# Designing a minibinder against a sheet face of HslJ

The site considered here on the heat shock protein HslJ from Pseudoalteromonas poses a problem of mixed chemistry. Its strands and adjoining loops expose an aromatic ring among amides, acids and bases, so a binder must cover nonpolar surface while accommodating the polar groups around it. All structures and binding effects described here come from computational prediction, not from laboratory measurement.

Target sequence: MALSGCISTGKVDTEALKYSAWQLQSINGQNITQLQSDAGLGEKPIDIRFIDALQVNGFAGCNRFFGEGEIVEGQLKVKNLGMTRKYCGEEIAQVESQLINQLQIGVLLEVNANKLTLKGKPQFSFIKQ

The starting binder, 63 residues long: MTLEEIAKKSNVKEYLKDYEEDKTTTEVIFIFEENGKKYKYMVFRYIYPNGEIEYQLVFKKEL

Computed backbone of the complex, before any changes:
């Protein structure tokens, strides 16, 4: 039986997430250099930070976001999510909208020692800061 | 009561400051207590180069 190799999928250690910060590494396998070239992402890295009581904040590409995170059945959902109100162009807005929509609706979260993945469409992969 | 007045009477916790040319944005939580009730405010606080302060409410709830 290879179940042990497939890990405890859907199990997230919320205490280990508190006070952690995660910087975007790729979207659907497309790395930061490609994203900057193809999608117009700026130099300021997209990130997600967890703070006490799983409050979540970060930078979504153009705007900062802030909200109340919860993890239920392995899915991360950010409730009462608010954002700053800048516009940085259509390509960045699309990336930002995709990330924010996943956080607002709820997205399967996979977390390993140094990697955090939002397993939505597209898939966002982060590395621990 | 304005968010500025509430901030002055609250236990304030600041998280990330983002320094930009047009303003500094801080992610802030106020814990405001009045008449035995506690309220949590999650806000963005903007400080402009001229020193003016603006608050944007994300949400408010009673604890």

The binder lays four strands across target Phe66, reaching toward Asp52, Glu68 and the loop from Asn80 to Lys86. Each candidate is compared with the parent sequence, the best design up to that point.

## The sheet face and its borders

E27P is predicted to be severely damaging. In the parent sequence, Glu27 on binder strand 2 hydrogen-bonds to target Asn57, rests against Phe66 and forms a salt bridge with Arg64. The candidate has no reliable docked pose. Proline can make neither polar interaction, and its ring and missing backbone NH probably disturb the strand as well.

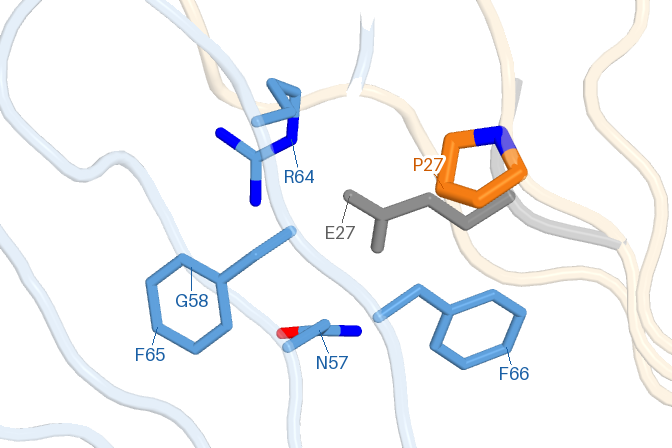
E27P overlaid on the parent's pose near target Asn57, Arg64 and Phe66, with the old side chain gray, the new one orange and target residues blue. Each close-up shows one of several predicted models, with close polar atoms joined by dashes; a bond that most other predictions lack is treated as absent in the text.

With F59N, computed binding goes down. Phe59 on binder strand 4 lies against target Glu68 and Asn80, and without it the binder cannot be placed with confidence. A small amide probably covers these side chains less well than a broad ring.

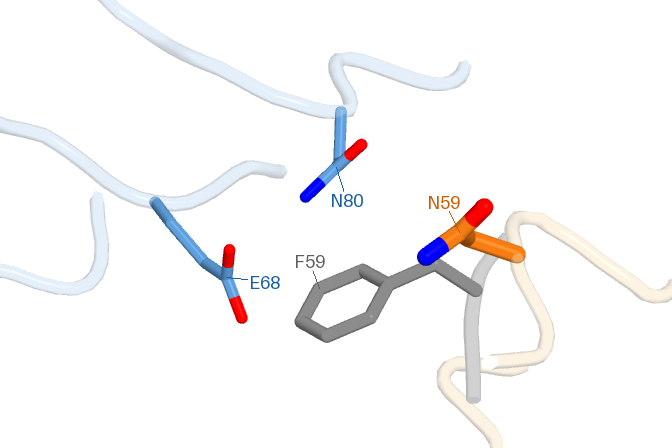
F59N beside target Glu68 and Asn80.

The K13Q/Y15F candidate ranks far lower. On binder strand 1, Lys13 forms a salt bridge with target Asp52, while Tyr15 hydrogen-bonds to the same acid and leans on Ile51. The edits remove both the charge and the hydroxyl, and no dependable pose emerges. Leaving Asp52 without partners is a plausible cause, but the two effects cannot be separated.

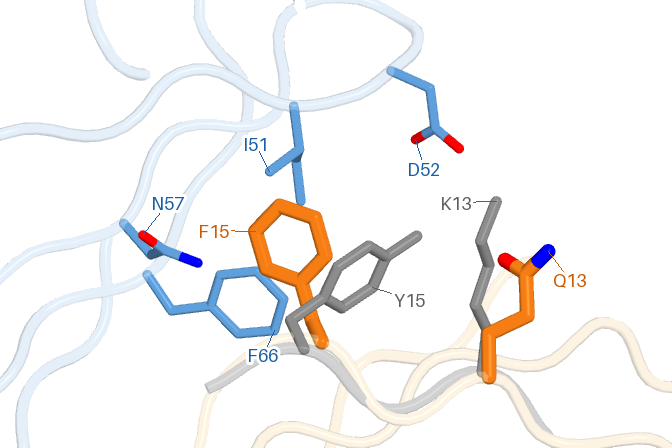
K13Q/Y15F superimposed on the parent's pose near target Ile51, Asp52, Asn57 and Phe66.

F44L is predicted to bind much worse. Phe44 on binder strand 3 sits between the target's Arg64 to Phe66 strand segment and its Gly82 to Thr84 loop segment. The candidate's placement is uncertain. Since leucine is also hydrophobic, the size and flat shape of the ring appear to matter here.

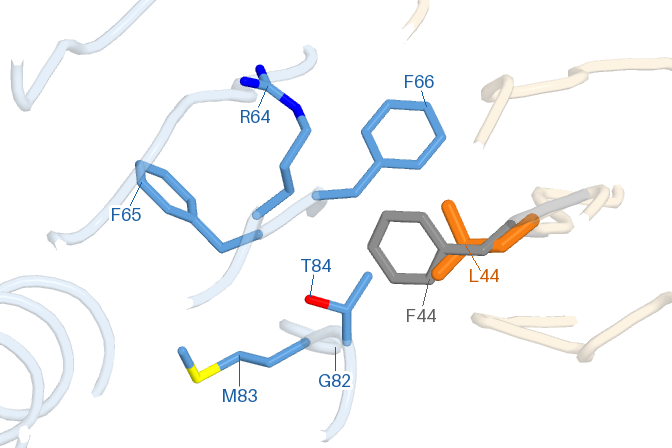
F44L overlaid on the parent's pose among target Arg64, Phe65, Phe66, Gly82, Met83 and Thr84.

Computed binding falls sharply with E27R. The binder's acid, paired with target Arg64 and Asn57, gives way to a long cation, and no credible pose results. Repulsion from Arg64 and crowding near Asn57 are both reasonable explanations.

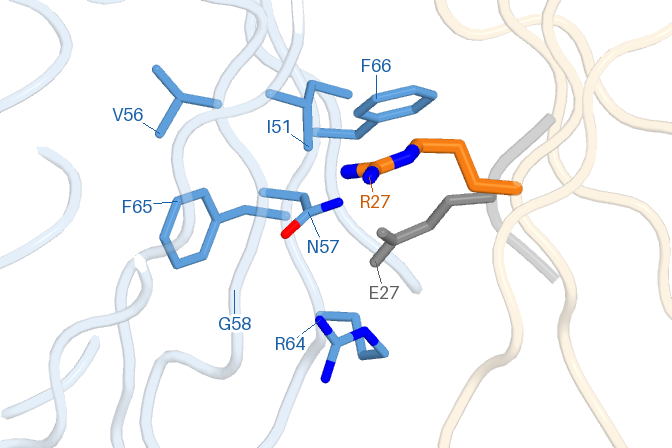
E27R superimposed on the parent's pose near target Asn57, Arg64 and Phe66.

V43A is predicted to be beneficial and enters the parent sequence. Residue 43 on binder strand 3 only grazes target Phe66, whether as valine or alanine, and binder Tyr15 loses its hydrogen bond to target Asp52. The contacts do not explain the gain. Side chains alternate sides along a strand, so this one probably faces away and acts through the binder's own packing.

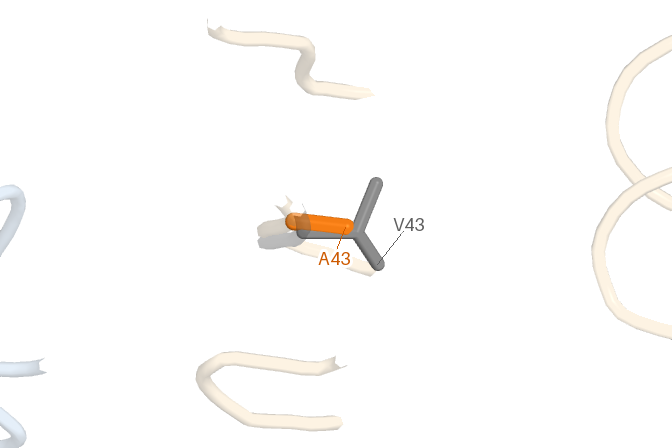
V43A, with no target residue near enough to be drawn.

## The basic patch and the Glu68 side

E20R is predicted to be strongly deleterious. Glu20 on binder strand 1 forms a salt bridge with target Lys86, and arginine puts a like charge in its place. The model finds no convincing pose, consistent with repulsion at this basic edge.

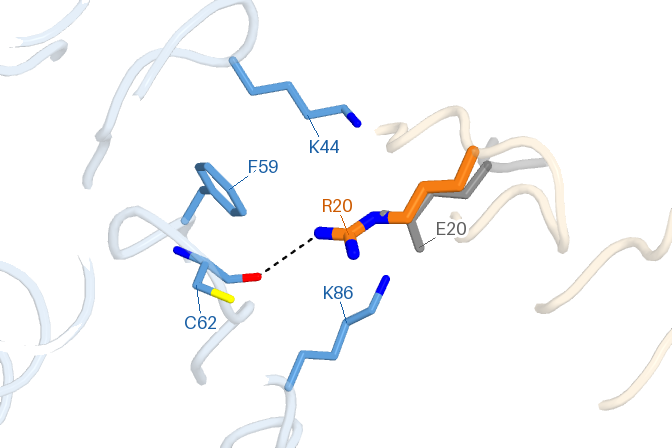
E20R near target Lys44, Phe59, Cys62 and Lys86.

E27M/F59N ranks lower than the parent sequence. Binder Met27 still lies against target Asn57, Arg64 and Phe66, but lacks glutamate's hydrogen bond and salt bridge, and binder Asp18 now pairs with Arg64. Binder Asn59 touches target Asn80 but not Glu68, which also loses its salt bridge with binder Lys61. F59N alone lowers computed binding in the earlier background, so methionine's share of the decline is unknown.

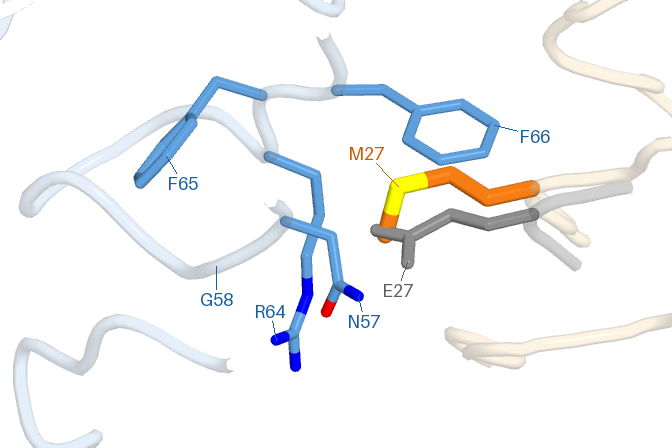
The E27M edit near target Asn57, Arg64 and Phe66.

With E27S, computed binding goes up, and the edit is carried forward. Binder Ser27 keeps the hydrogen bond to target Asn57 and the contact with Phe66, but no longer reaches Arg64. Binder Asp18 takes over that salt bridge, and binder Leu16 gains contact with target Arg49 and Asn57. A short polar side chain may satisfy Asn57 while giving its neighbors room to settle. Proline, arginine and methionine do not offer that combination.

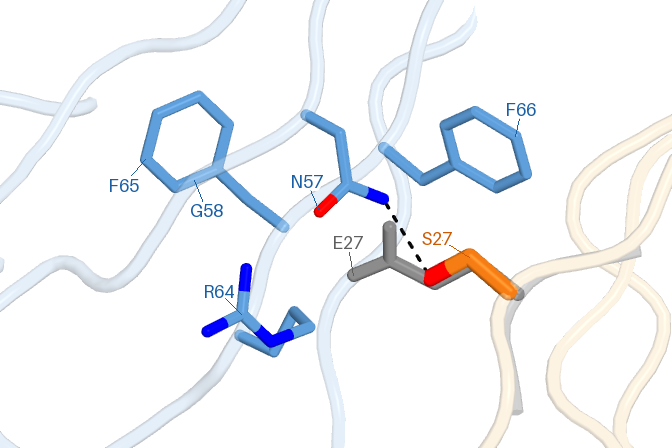
E27S near target Asn57, Arg64 and Phe66.

F59L is predicted to bind worse. Binder Leu59 touches target Glu68 and Asn80 just as phenylalanine does, but neighboring binder Val58 loses contact with target Phe66. Taken with the asparagine result, this suggests that a large aromatic face seats strand 4 better than a smaller side chain of either polarity.

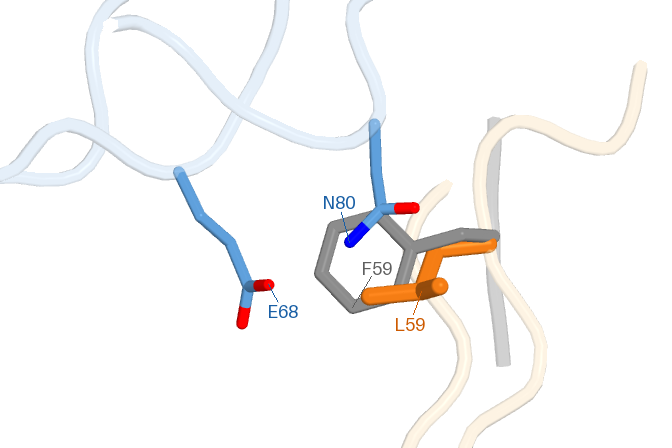
F59L beside target Glu68 and Asn80.

K40D is predicted to be deleterious. Lys40 on binder strand 3 forms a salt bridge with target Glu68, whereas aspartate holds no lasting contact with the target. The shorter, negative side chain gives up the ion pair and may also be repelled by Glu68.

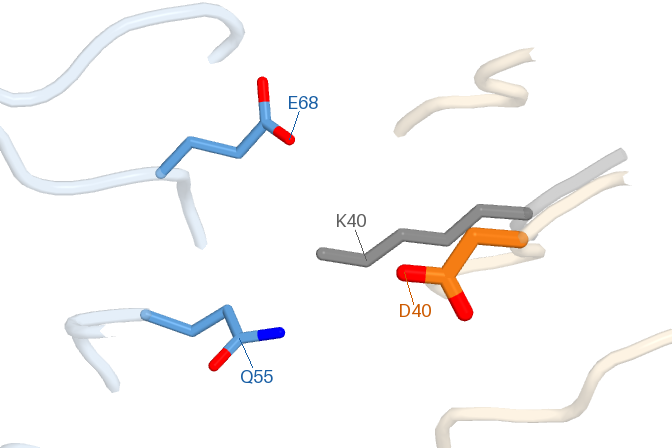
K40D near target Gln55 and Glu68.

The I29G candidate ranks far below the parent sequence. Ile29 on binder strand 2 covers target Gln55 and Phe66, and glycine leaves nothing in steady contact. Binder Tyr15 now touches Phe66, but binder Lys40 loses its salt bridge to target Glu68 and binder Met42 its contact with target Gly67. The edit probably opens a cavity and loosens the strand, disturbing the neighbors.

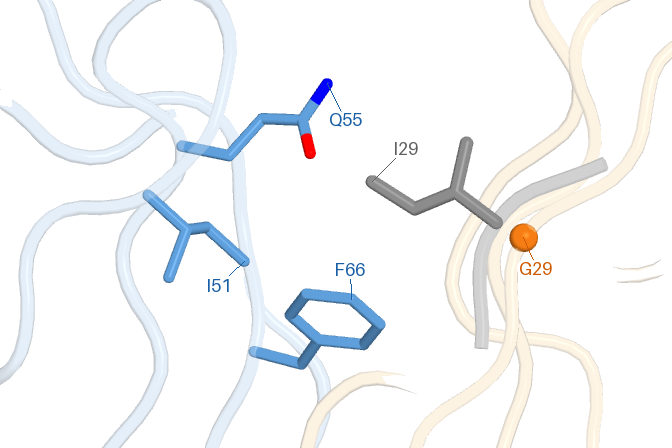
I29G near target Ile51, Gln55 and Phe66.

## Strand 1 and its flanking loops

L16E is predicted to be advantageous and joins the parent sequence. Leu16 on binder strand 1 rests on target Arg49 and Asn57. Glutamate preserves both contacts, reaches Arg64 and adds a salt bridge with Arg49. Its methylene groups can still pack while its carboxylate meets a positive charge, which likely suits this patch better than a hydrocarbon does.

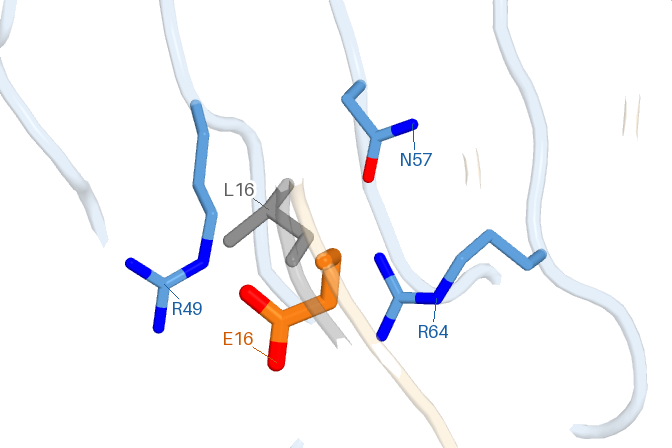
L16E among target Arg49, Asn57 and Arg64.

E21P is predicted to be neutral, so the parent sequence is unchanged. Residue 21 lies in a binder loop and has no persistent target contact before or after the edit. This loop appears to accept a proline, unlike strand position 27.

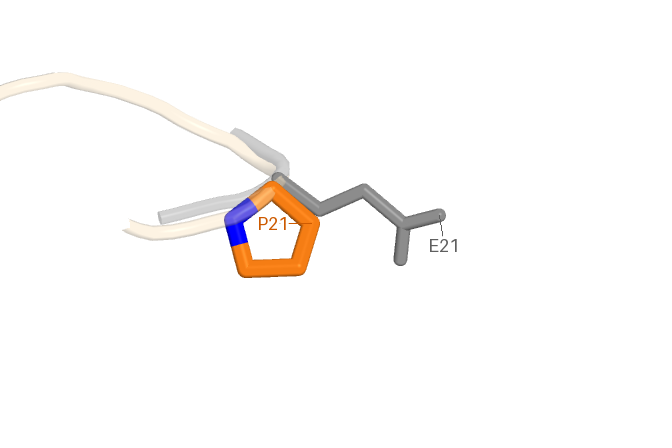
E21P, with no target residue within drawing range.

Computed binding drops with E20N. Binder Glu20 both lies against target Lys86 and forms a salt bridge with it, while the shorter, uncharged asparagine only brushes it. Together with the larger predicted loss for arginine, this points to a preference for negative charge.

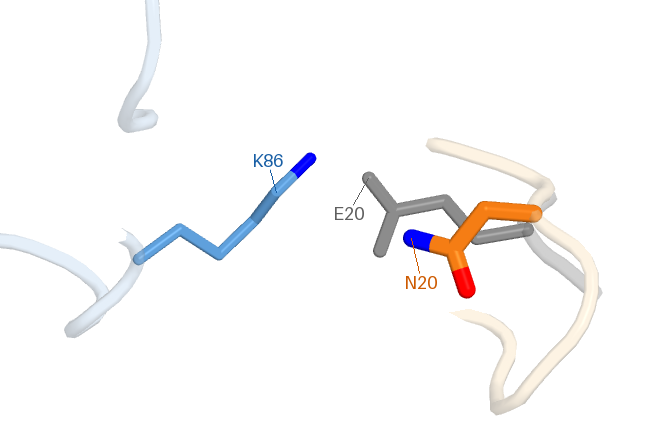
E20N beside target Lys86.

V12P/E21P ranks higher, and both edits are retained. Neither binder loop position engages the target steadily, before or after, and binder Glu20 loses its packing against target Lys86 while keeping the salt bridge. These contacts do not account for the improvement. Because E21P alone is neutral in the same parent sequence, Pro12 is the likelier source, by itself or together with Pro21, perhaps through stiffening of the loops.

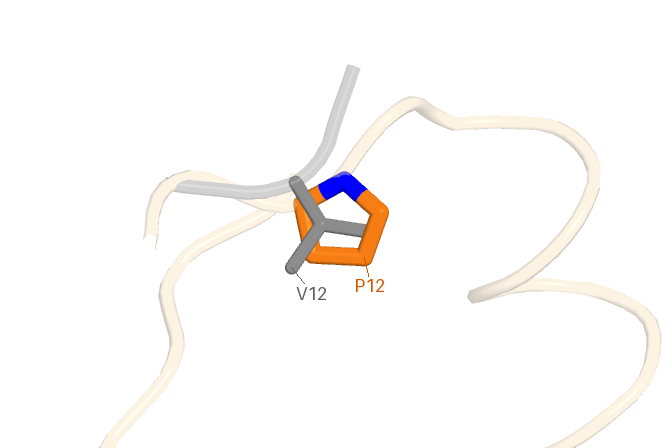
The V12P edit, with no target residue close enough to be shown.

## The Met83 loop and the Phe66 surface

V28I/Q56D is predicted to bind far worse. Residue 28 on binder strand 2 makes only glancing contact with target Phe66 in either form. Gln56 on strand 4 hydrogen-bonds to the backbone of target Met83 and lies along Arg85, and aspartate trades these interactions for a salt bridge with Arg85. The backbone bond may be worth more than the new ion pair, although the bulkier Ile28 could also strain the binder's fold.

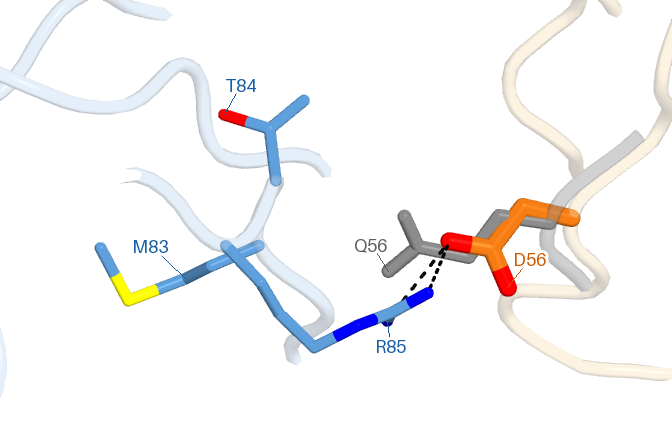
The Q56D edit near target Met83, Thr84 and Arg85.

M42F lowers computed binding steeply. Met42 on binder strand 3 fits against target Gln55, Phe66 and Gly67, and the candidate yields no trustworthy pose. A rigid ring is probably too bulky for a space that flexible methionine can follow.

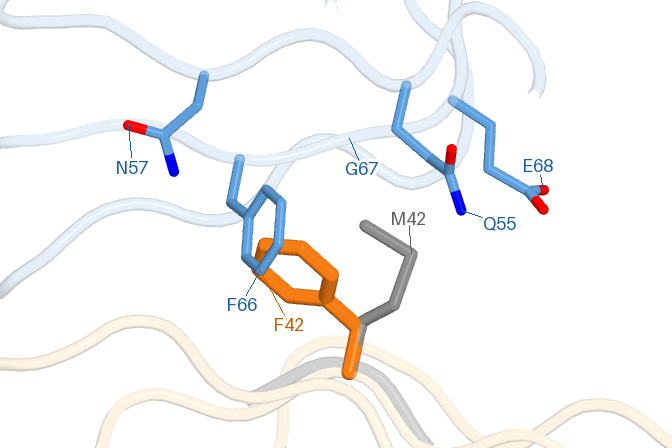
M42F overlaid on the parent's pose near target Gln55, Asn57, Phe66, Gly67 and Glu68.

## The resulting interface

The best design carries V12P/L16E/E21P/E27S/V43A. It ranks far higher than the starting binder, and its interface is predicted with confidence, including the hydrogen bond from binder Tyr15 to target Asp52.

Final sequence: MTLEEIAKKSNPKEYEKDYEPDKTTTSVIFIFEENGKKYKYMAFRYIYPNGEIEYQLVFKKEL

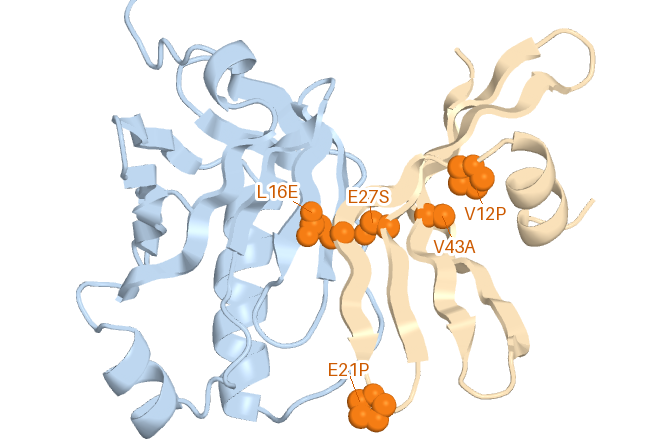
The whole final complex, with the target pale blue, the binder pale orange and side chains that differ from the start shown as orange spheres.

## What the target asks of a binder

The predictions favor a closely fitted nonpolar center around target Phe66, made of binder Ile29, flexible Met42 and aromatic Phe44, with another aromatic, Phe59, over target Glu68 and Asn80. They disfavor smaller side chains at 29, 44 and 59, and a rigid ring at 42. At binder position 27 they favor a small hydrogen-bonding residue facing target Asn57, and strongly disfavor proline and arginine.

Around this center, the predictions favor complementary charges. Binder Glu16 faces target Arg49, Glu20 faces Lys86 and Lys40 faces Glu68, and neutralizing position 20 or reversing the charge at 20 or 40 is best avoided. Binder Asp18 also pairs with target Lys44 and Arg64, and binder Lys61 with target Glu68, though neither is edited here. Binder Lys13 and Tyr15 at target Asp52, and binder Gln56 at the target's Met83 backbone, appear worth keeping, with the caveat that the evidence comes from paired edits. A new salt bridge does not by itself guarantee better computed binding. Away from the main contacts, the predictions favor alanine at binder position 43 and the proline pair at 12 and 21, possibly for their effect on the binder's own shape.